# Mutations at the interface of a nanobody and a BSD domain-containing protein

The surface that this nanobody covers is built from helices and neighbouring loops, where hydrophobic side chains lie among charged ones. It belongs to a BSD domain-containing protein from Bacillota.

Target sequence: MRREFEINGCIEVPMELSEDEFWDKFIDFVESNNWYFGGGIREIIDGFYINDDGTKGENCLDEDFRILILKNQRDKALELYMGIINNDLNEAEIYIENLSKSM

Starting nanobody: DVQLVESGGGSVQAGGSLRLSCAASGRTVLIKEMAWFRQAPGKEREFVVAIDRLRDTTSYADSVKGRFTISVDNAKDTVYLQMNSLKPEDTAVYYCAAREYLNLGAGRYDYWGLGTQVTVSS

Here is the predicted structure of the unmutated complex.
Amino acid sequence: MRREFEINGCIEVPMELSEDEFWDKFIDFVESNNWYFGGGIREIIDGFYINDDGTKGENCLDEDFRILILKNQRDKALELYMGIINNDLNEAEIYIENLSKSM
Amino acid sequence: DVQLVESGGGSVQAGGSLRLSCAASGRTVLIKEMAWFRQAPGKEREFVVAIDRLRDTTSYADSVKGRFTISVDNAKDTVYLQMNSLKPEDTAVYYCAAREYLNLGAGRYDYWGLGTQVTVSS
């Protein structure tokens, strides 16, 4: 019998703690308990995933916005954008329109 | 700026079932996750179950897995907790909680309901 826990979430750390330093600490913790971890790590800076070359990648909330658009809840998608990313309706409308085109 | 109102609590015999509801009102679009906690007299409040509202991913405390099921109706901003095979040790005040998108701390919740009593008799 095999017990596993799936962890869904993010850990906020001081900006001076690098991904490598965090990963080393995390793996040391897992291995010191004789546990096994299979998976990866992704860096998020100011709500954006960070590409391998250090540039900003996609918004980490794009999927939640896609779900709202698919459920025909564009007004809620706009409200969410303005509440958590930037309180600017024109910017929100551009983002939602561009995201809709990519679906 | 969200309010949570639980309902559906009551008394039931061991082995029975109850269904709790938690209706959210206010600026609910900002809510990422909703959860149920419970507190028995003289004990610390304990986690029961959580659900990510849009993605429908769930996590359950070991003590309730297989007996309790959470679901969400986003049109009504309401989560439900179906409690089956109830035991006397499930007796507690059950609290609804909600976490906003901007609250990144796992296990930290921004809004709490006043709770609803569940009593399971032998």

Residues are numbered sequentially along each chain, not by an antibody scheme. All structures and changes in binding described here are computed, and none is measured.

At the start, the binder's CDR1 loop meets target residues from Lys76 to Gly83, CDR2 lies against Glu63 to Leu68, and CDR3 reaches Leu61, Asp64, Leu80 and Ile84. All mutations are in the binder. Each mutant is compared with its parent, the best design up to that point.

## Y101I + L102Q

In CDR3, Tyr101 packs against target Leu61, Asp64, Leu80 and Ile84 and hydrogen-bonds to Asp64, while Leu102 touches Ile84. With Y101I + L102Q in the binder, predicted affinity falls sharply. No reliable pose emerges. Removing a ring and making its neighbour polar probably leaves this largely hydrophobic patch poorly covered.

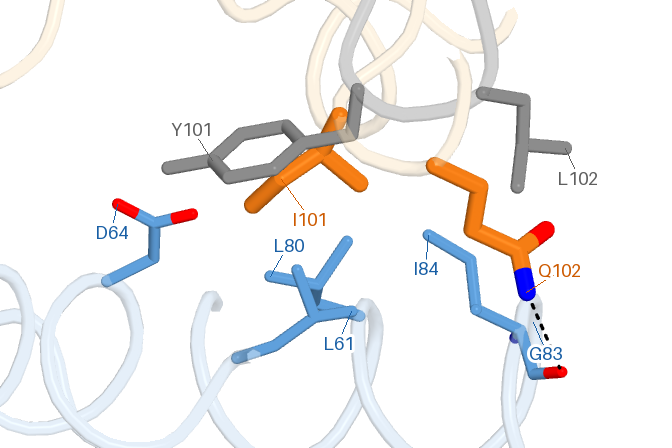
Y101I + L102Q near target Leu61, Asp64, Leu80 and Ile84, with old side chains in gray, new ones in orange and target residues in blue. Only one of the repeated predictions is pictured each time, with dashes for its possible hydrogen bonds; the description keeps to bonds found in a majority of the models.

## L30Q

Leu30 rests on target Gly83, where the absence of a side chain exposes the helix backbone. This CDR1 mutation weakens predicted binding. The mutant cannot be placed with confidence, and one lost contact does little to explain why.

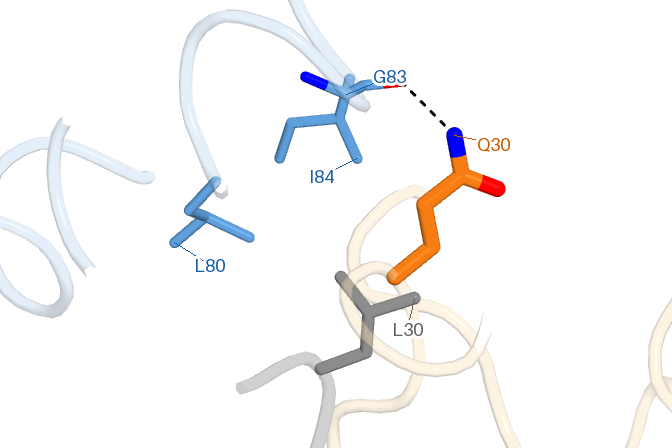
L30Q beside target Leu80, Gly83 and Ile84.

## Y101M + L102Y

Binder Tyr101 spans the patch from target Leu61 to Ile84, and Leu102 shares Ile84 with it. Y101M + L102Y makes predicted binding much weaker. The pose is again uncertain. Both new side chains can pack against hydrophobic groups, which suggests that shape matters here as well as hydrophobicity.

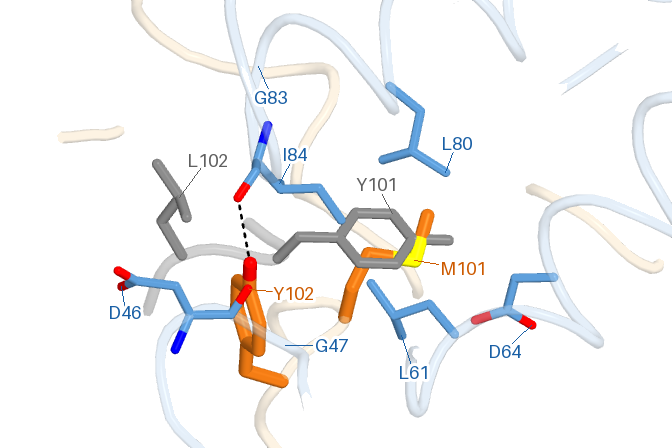
Y101M + L102Y among target Asp46, Gly47, Leu61, Asp64, Leu80 and Ile84.

## R55K + G105I

Arg55 in CDR2 packs against target Glu63 and forms a salt bridge with Asp64, whereas Gly105 in CDR3 has no lasting contact. When R55K + G105I is introduced, predicted affinity rises, and the mutant becomes the parent.

Lys55 lies against target Ile67, and Ile105 reaches Cys10, Ile11 and Glu12. Elsewhere, binder Arg27 trades its salt bridge with Glu79 for a hydrogen bond to the Gly83 backbone. Binder Leu30 gains Ile84, and the Leu54 backbone hydrogen-bonds to Lys71, while Val29 leaves Lys76 and Tyr101 loses its hydrogen bond to Asp64. The extra surface buried by Ile105 is a plausible source of the gain, although neither mutation is tested alone.

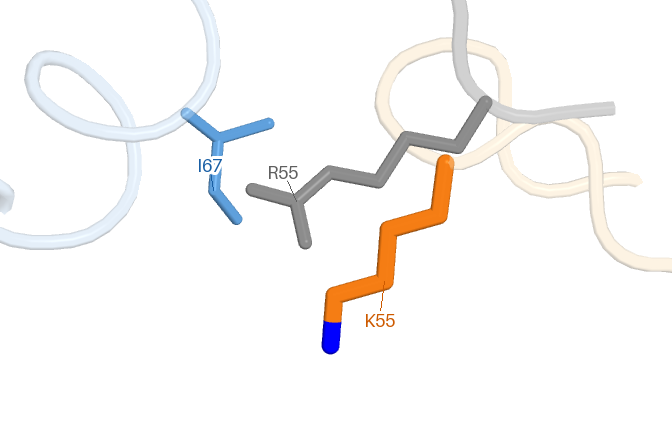
R55K beside target Ile67, with the earlier binder superposed on the mutant's pose.

## K32Y + L102A

Binder Lys32 forms a salt bridge with target Asp64, and Leu102 now touches both Leu61 and Ile84. This pair of CDR1 and CDR3 mutations greatly weakens predicted binding. No dependable pose is found. Tyrosine cannot supply the positive charge and alanine offers little packing surface, so either could be responsible.

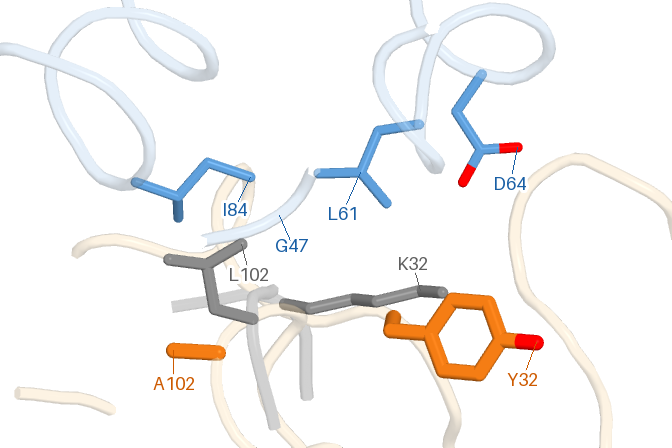
K32Y + L102A near target Gly47, Leu61, Asp64 and Ile84.

## R27G + L104V

Binder Arg27 hydrogen-bonds to the backbone of target Gly83, and Leu104 packs against Cys10 and Cys60. R27G + L104V makes predicted binding weaker.

Neither new residue keeps a steady contact, probably because both are too short. Binder Lys55 turns to target Glu63 and Asp64, but Asp52 also approaches the like-charged Asp64. Binder Leu30 loses Ile84, and target Lys71 loses both its hydrogen bond to Leu54 and a salt bridge with binder Asp56.

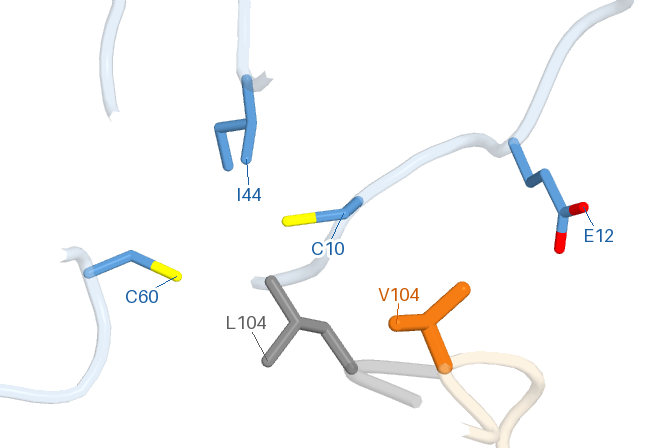
L104V near target Cys10, Glu12, Ile44 and Cys60.

## K32W

Here the only residue changed is Lys32, the binder's salt-bridge partner for target Asp64. With K32W in place, predicted affinity drops steeply. The model settles on no convincing pose. This single mutation shows that the position matters, presumably because a bulky, neutral ring cannot pair with the carboxylate and may crowd it.

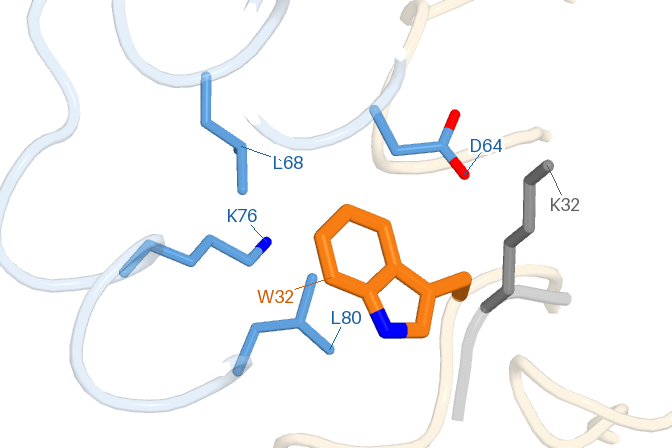
K32W near target Asp64, Leu68, Lys76 and Leu80.

## V29R + Y101W

Binder Val29 packs against target Glu79 and Leu80, and Tyr101 against Leu61, Asp64, Leu80 and Ile84. These mutations in CDR1 and CDR3 severely weaken predicted binding. The complex has no well-defined pose. Both side chains grow, so crowding around their shared neighbour, target Leu80, is one possible cause.

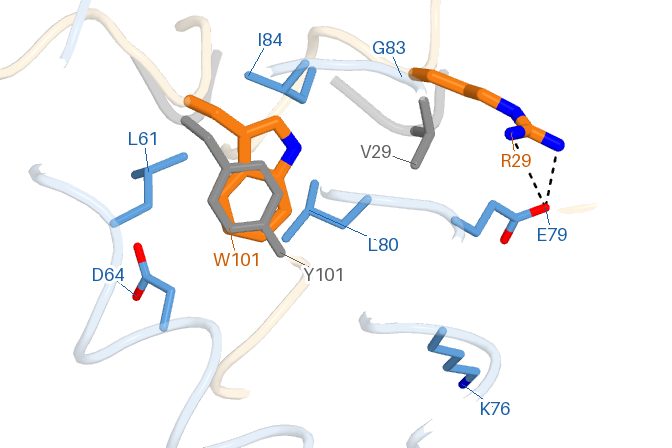
V29R + Y101W among target Leu61, Asp64, Lys76, Glu79, Leu80 and Ile84.

## L102S + I105K

In the parent, Leu102 covers target Leu61 and Ile84, and Ile105 covers Cys10 to Glu12. L102S + I105K makes predicted binding weaker.

Neither polar replacement holds a contact, even with target Glu12 available to the lysine, and the binder shifts. Its Val29 meets target Lys76, Lys55 meets Glu63, and Asp52 nears the like-charged Asp64. Its Arg27, Leu30 and Leu54 lose their respective links to Gly83, Ile84 and Lys71. Hydrophobic packing by CDR3 therefore seems to help set the whole orientation.

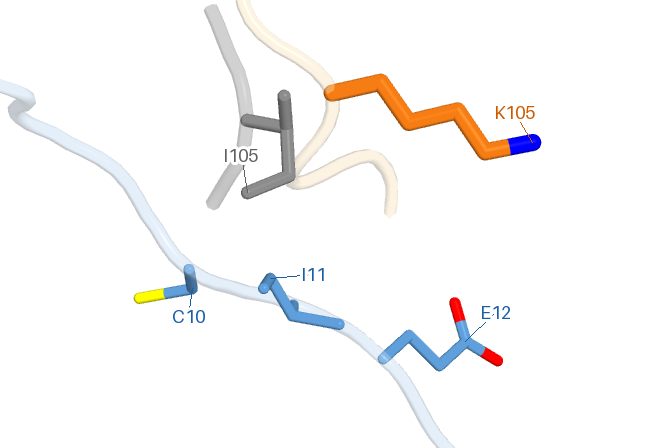
I105K beside target Cys10, Ile11 and Glu12.

## Y101R + L102I

Binder Tyr101 and Leu102 both touch target Leu61 and Ile84, and the tyrosine also reaches Asp64 and Leu80. When Y101R + L102I is introduced, predicted affinity falls sharply.

Arg101 forms a salt bridge with Asp64 and keeps Leu80 and Ile84, but Ile102 only grazes Leu61 and Ile84. Binder Lys55 gains a salt bridge with target Glu63, while Asp56 loses its own with Lys71. The new charge pairs apparently cannot make up for what is lost, perhaps chiefly the packing of the ring.

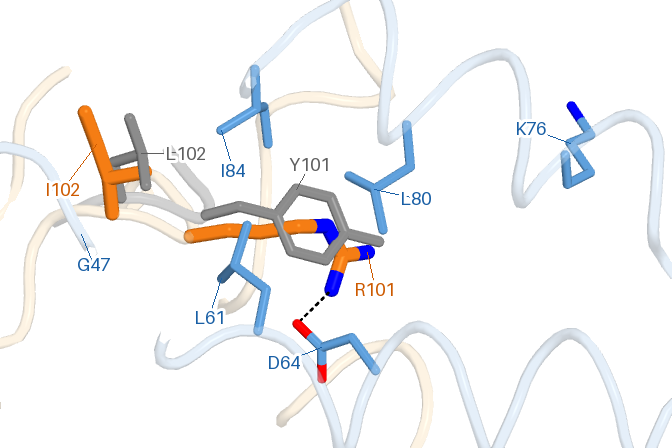
Y101R + L102I near target Gly47, Leu61, Asp64, Leu80 and Ile84.

## Y101G + L102Q

The same two binder residues, Tyr101 and Leu102, supply the CDR3 contacts with target Leu61 and Ile84. This double mutation greatly weakens predicted binding. No pose can be assigned reliably. Glycine removes the side chain and may loosen the loop, while glutamine is a poor match for the hydrophobic surface.

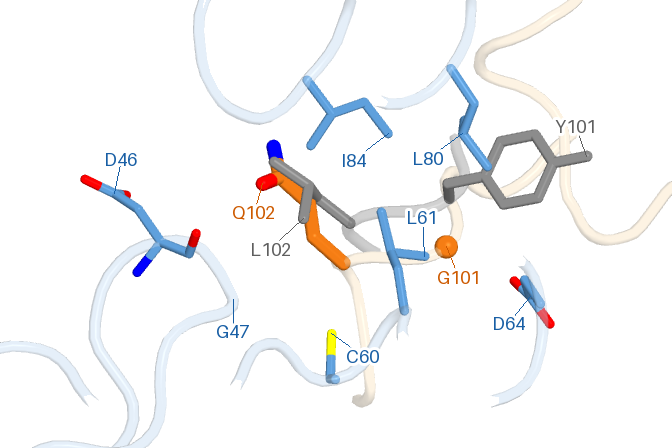
Y101G + L102Q near target Asp46, Gly47, Leu61, Asp64, Leu80 and Ile84.

## K32Y + I105F

Binder Lys32 pairs with target Asp64, and Ile105 lies along Cys10, Ile11 and Glu12. K32Y + I105F makes predicted binding much weaker. The binder's placement is unresolved. As K32W suggests, an aromatic residue at position 32 could be enough to explain this, so little can be concluded about Phe105.

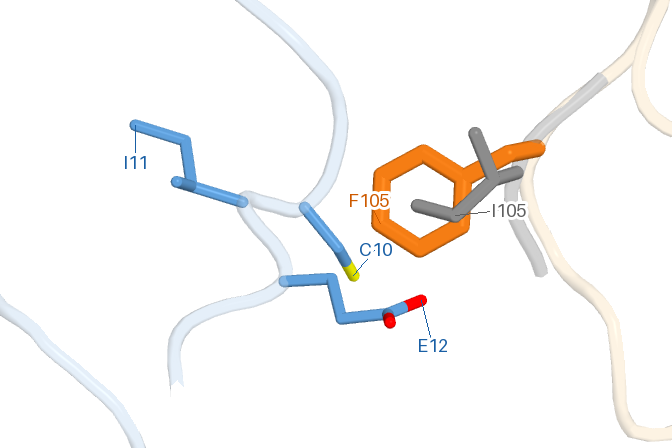
I105F beside target Cys10, Ile11 and Glu12.

## L30K + R53Y

Leu30 in CDR1 now packs against target Ile84, while Arg53 in CDR2 has no persistent contact. With L30K + R53Y in the binder, predicted affinity rises, and both mutations are carried forward.

Lys30 only brushes Ile84, and Tyr53 makes no steady contact, so the contacts do not explain the gain. Although L30Q lowered predicted affinity in the starting design, leucine is evidently dispensable in this combination.

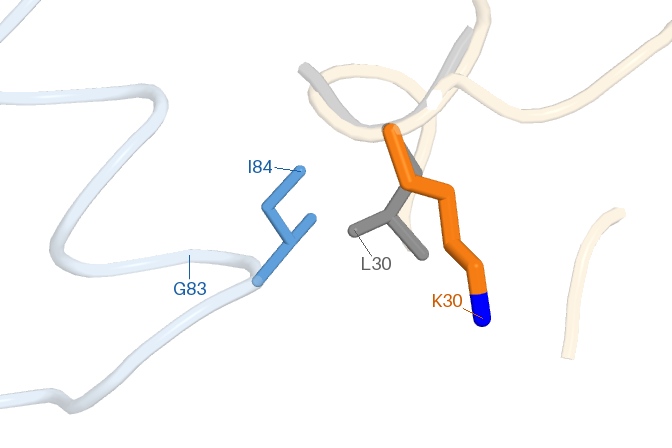
L30K beside target Gly83 and Ile84.

## L104Y

Binder Leu104 sits against target Cys10 and Cys60. This CDR3 mutation greatly weakens predicted binding.

Tyr104 keeps both contacts and adds a hydrogen bond to the Cys60 backbone. Binder Lys30 packs against target Ile84, but Ile105 loses Cys10. The larger ring may displace its neighbour, though the contacts hardly account for so large a loss.

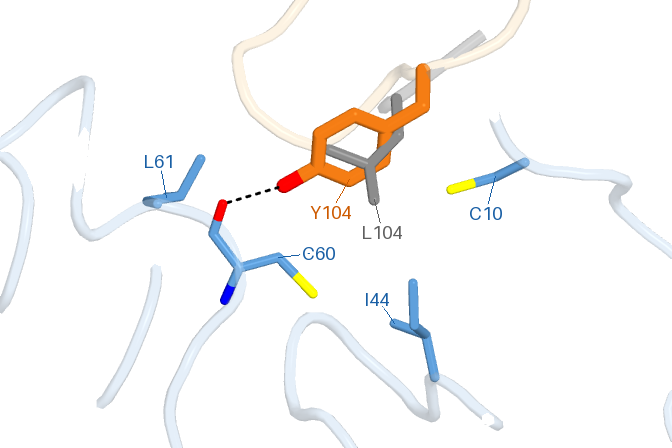
L104Y among target Cys10, Ile44, Cys60 and Leu61.

## L102I

In the current parent, Leu102 packs against target Leu61. L102I makes predicted binding stronger, and the mutation is kept.

Ile102 packs instead against Asp46 and Gly47 in a target loop. Branching closer to the backbone may suit that surface while preserving hydrophobic bulk. The result also points to Y101R as the likelier culprit in Y101R + L102I, although the parents differ.

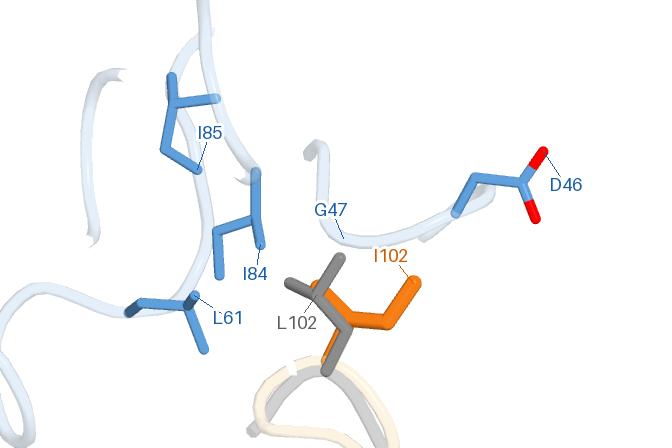
L102I near target Asp46, Gly47, Leu61, Ile84 and Ile85.

## D56R + L104G

Binder Asp56 forms a salt bridge with target Lys71, and Leu104 covers Cys10 and Cys60. When D56R + L104G is introduced, predicted affinity drops steeply. No trustworthy pose results. Arginine would repel Lys71 and glycine would leave the cysteines uncovered, but the two effects cannot be separated.

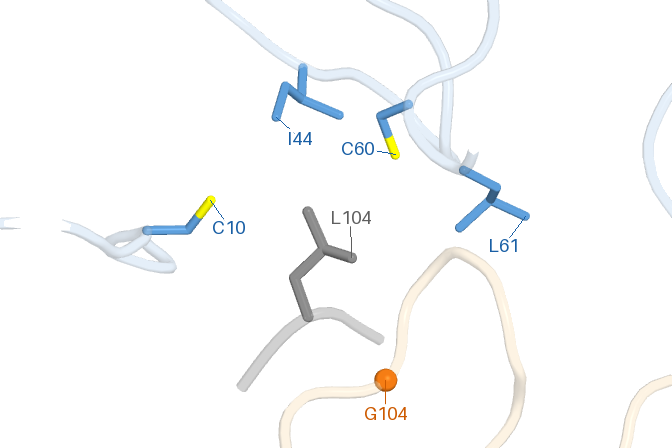
L104G near target Cys10, Ile44, Cys60 and Leu61, with the mutant superposed on the parent's pose.

## L54S + L104K

Binder Leu54 packs against target Asp64, Ile67 and Leu68, and Leu104 against Cys10 and Cys60. These mutations in CDR2 and CDR3 severely weaken predicted binding. The pose is left in doubt, probably because two separate hydrophobic contacts are given over to polar side chains.

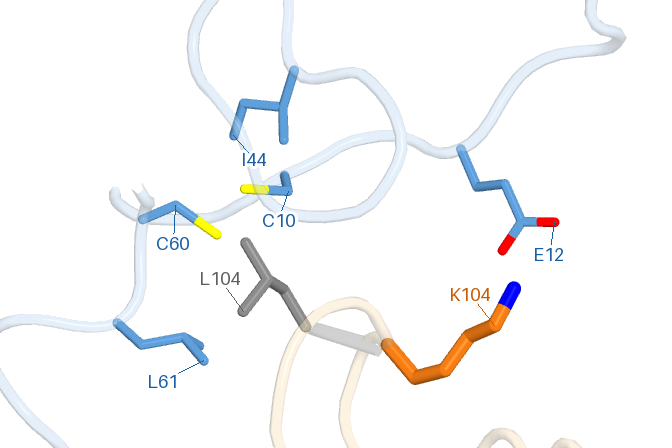
L104K near target Cys10, Glu12, Ile44, Cys60 and Leu61, with the mutant superposed on the parent's pose.

## L30K + R53Y + R55K + L102I + G105I

The best design carries these five mutations. It is predicted to bind much more strongly than the starting nanobody, and its interface is modelled with moderate confidence.

Final nanobody: DVQLVESGGGSVQAGGSLRLSCAASGRTVKIKEMAWFRQAPGKEREFVVAIDYLKDTTSYADSVKGRFTISVDNAKDTVYLQMNSLKPEDTAVYYCAAREYINLIAGRYDYWGLGTQVTVSS

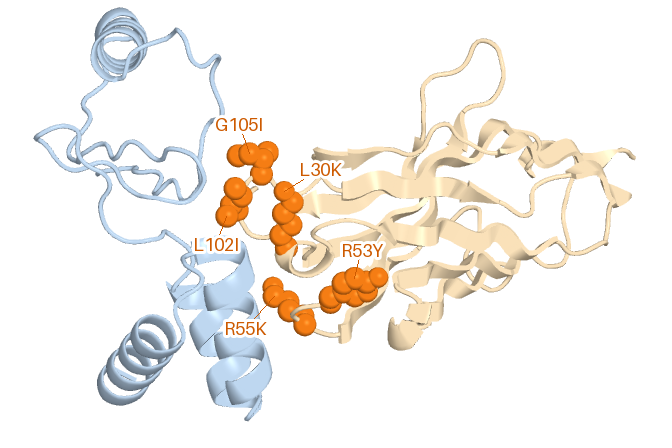
The final complex, with the target in pale blue, the binder in pale orange and side chains that differ from the start as orange spheres.

The predictions favor a binder that combines closely fitted hydrophobic side chains with a few complementary charges. Near the centre, they favor lysine at position 32, paired with target Asp64, and tyrosine at 101, across Asp64, Leu80 and Ile84. Every mutant lacking either has much weaker predicted binding, although Tyr101 is never changed alone.

Around this centre, the preferred side chains are aliphatic. Binder Leu54 covers target Ile67 and Leu68, Val29 meets Glu79 and Gly83, Ile102 meets Asp46 and Gly47, Leu104 covers Cys10 and Cys60, and Ile105 adds to the packing on Cys10. Of these, only positions 102 and 104 are tested singly. Polar contacts complete the interface, joining binder Asp56 to target Lys71, Arg27 to the Gly83 backbone, and Arg108, which is never varied, to Glu12.

The predictions argue against aromatic residues at position 32, against tyrosine at 104 and, less directly, against shrinking the aliphatic residues or making them polar. They also give no reason to trade a well-fitted side chain for an extra hydrogen bond or salt bridge, since mutants containing Tyr104 or Arg101 gain such a bond yet are expected to bind far more weakly.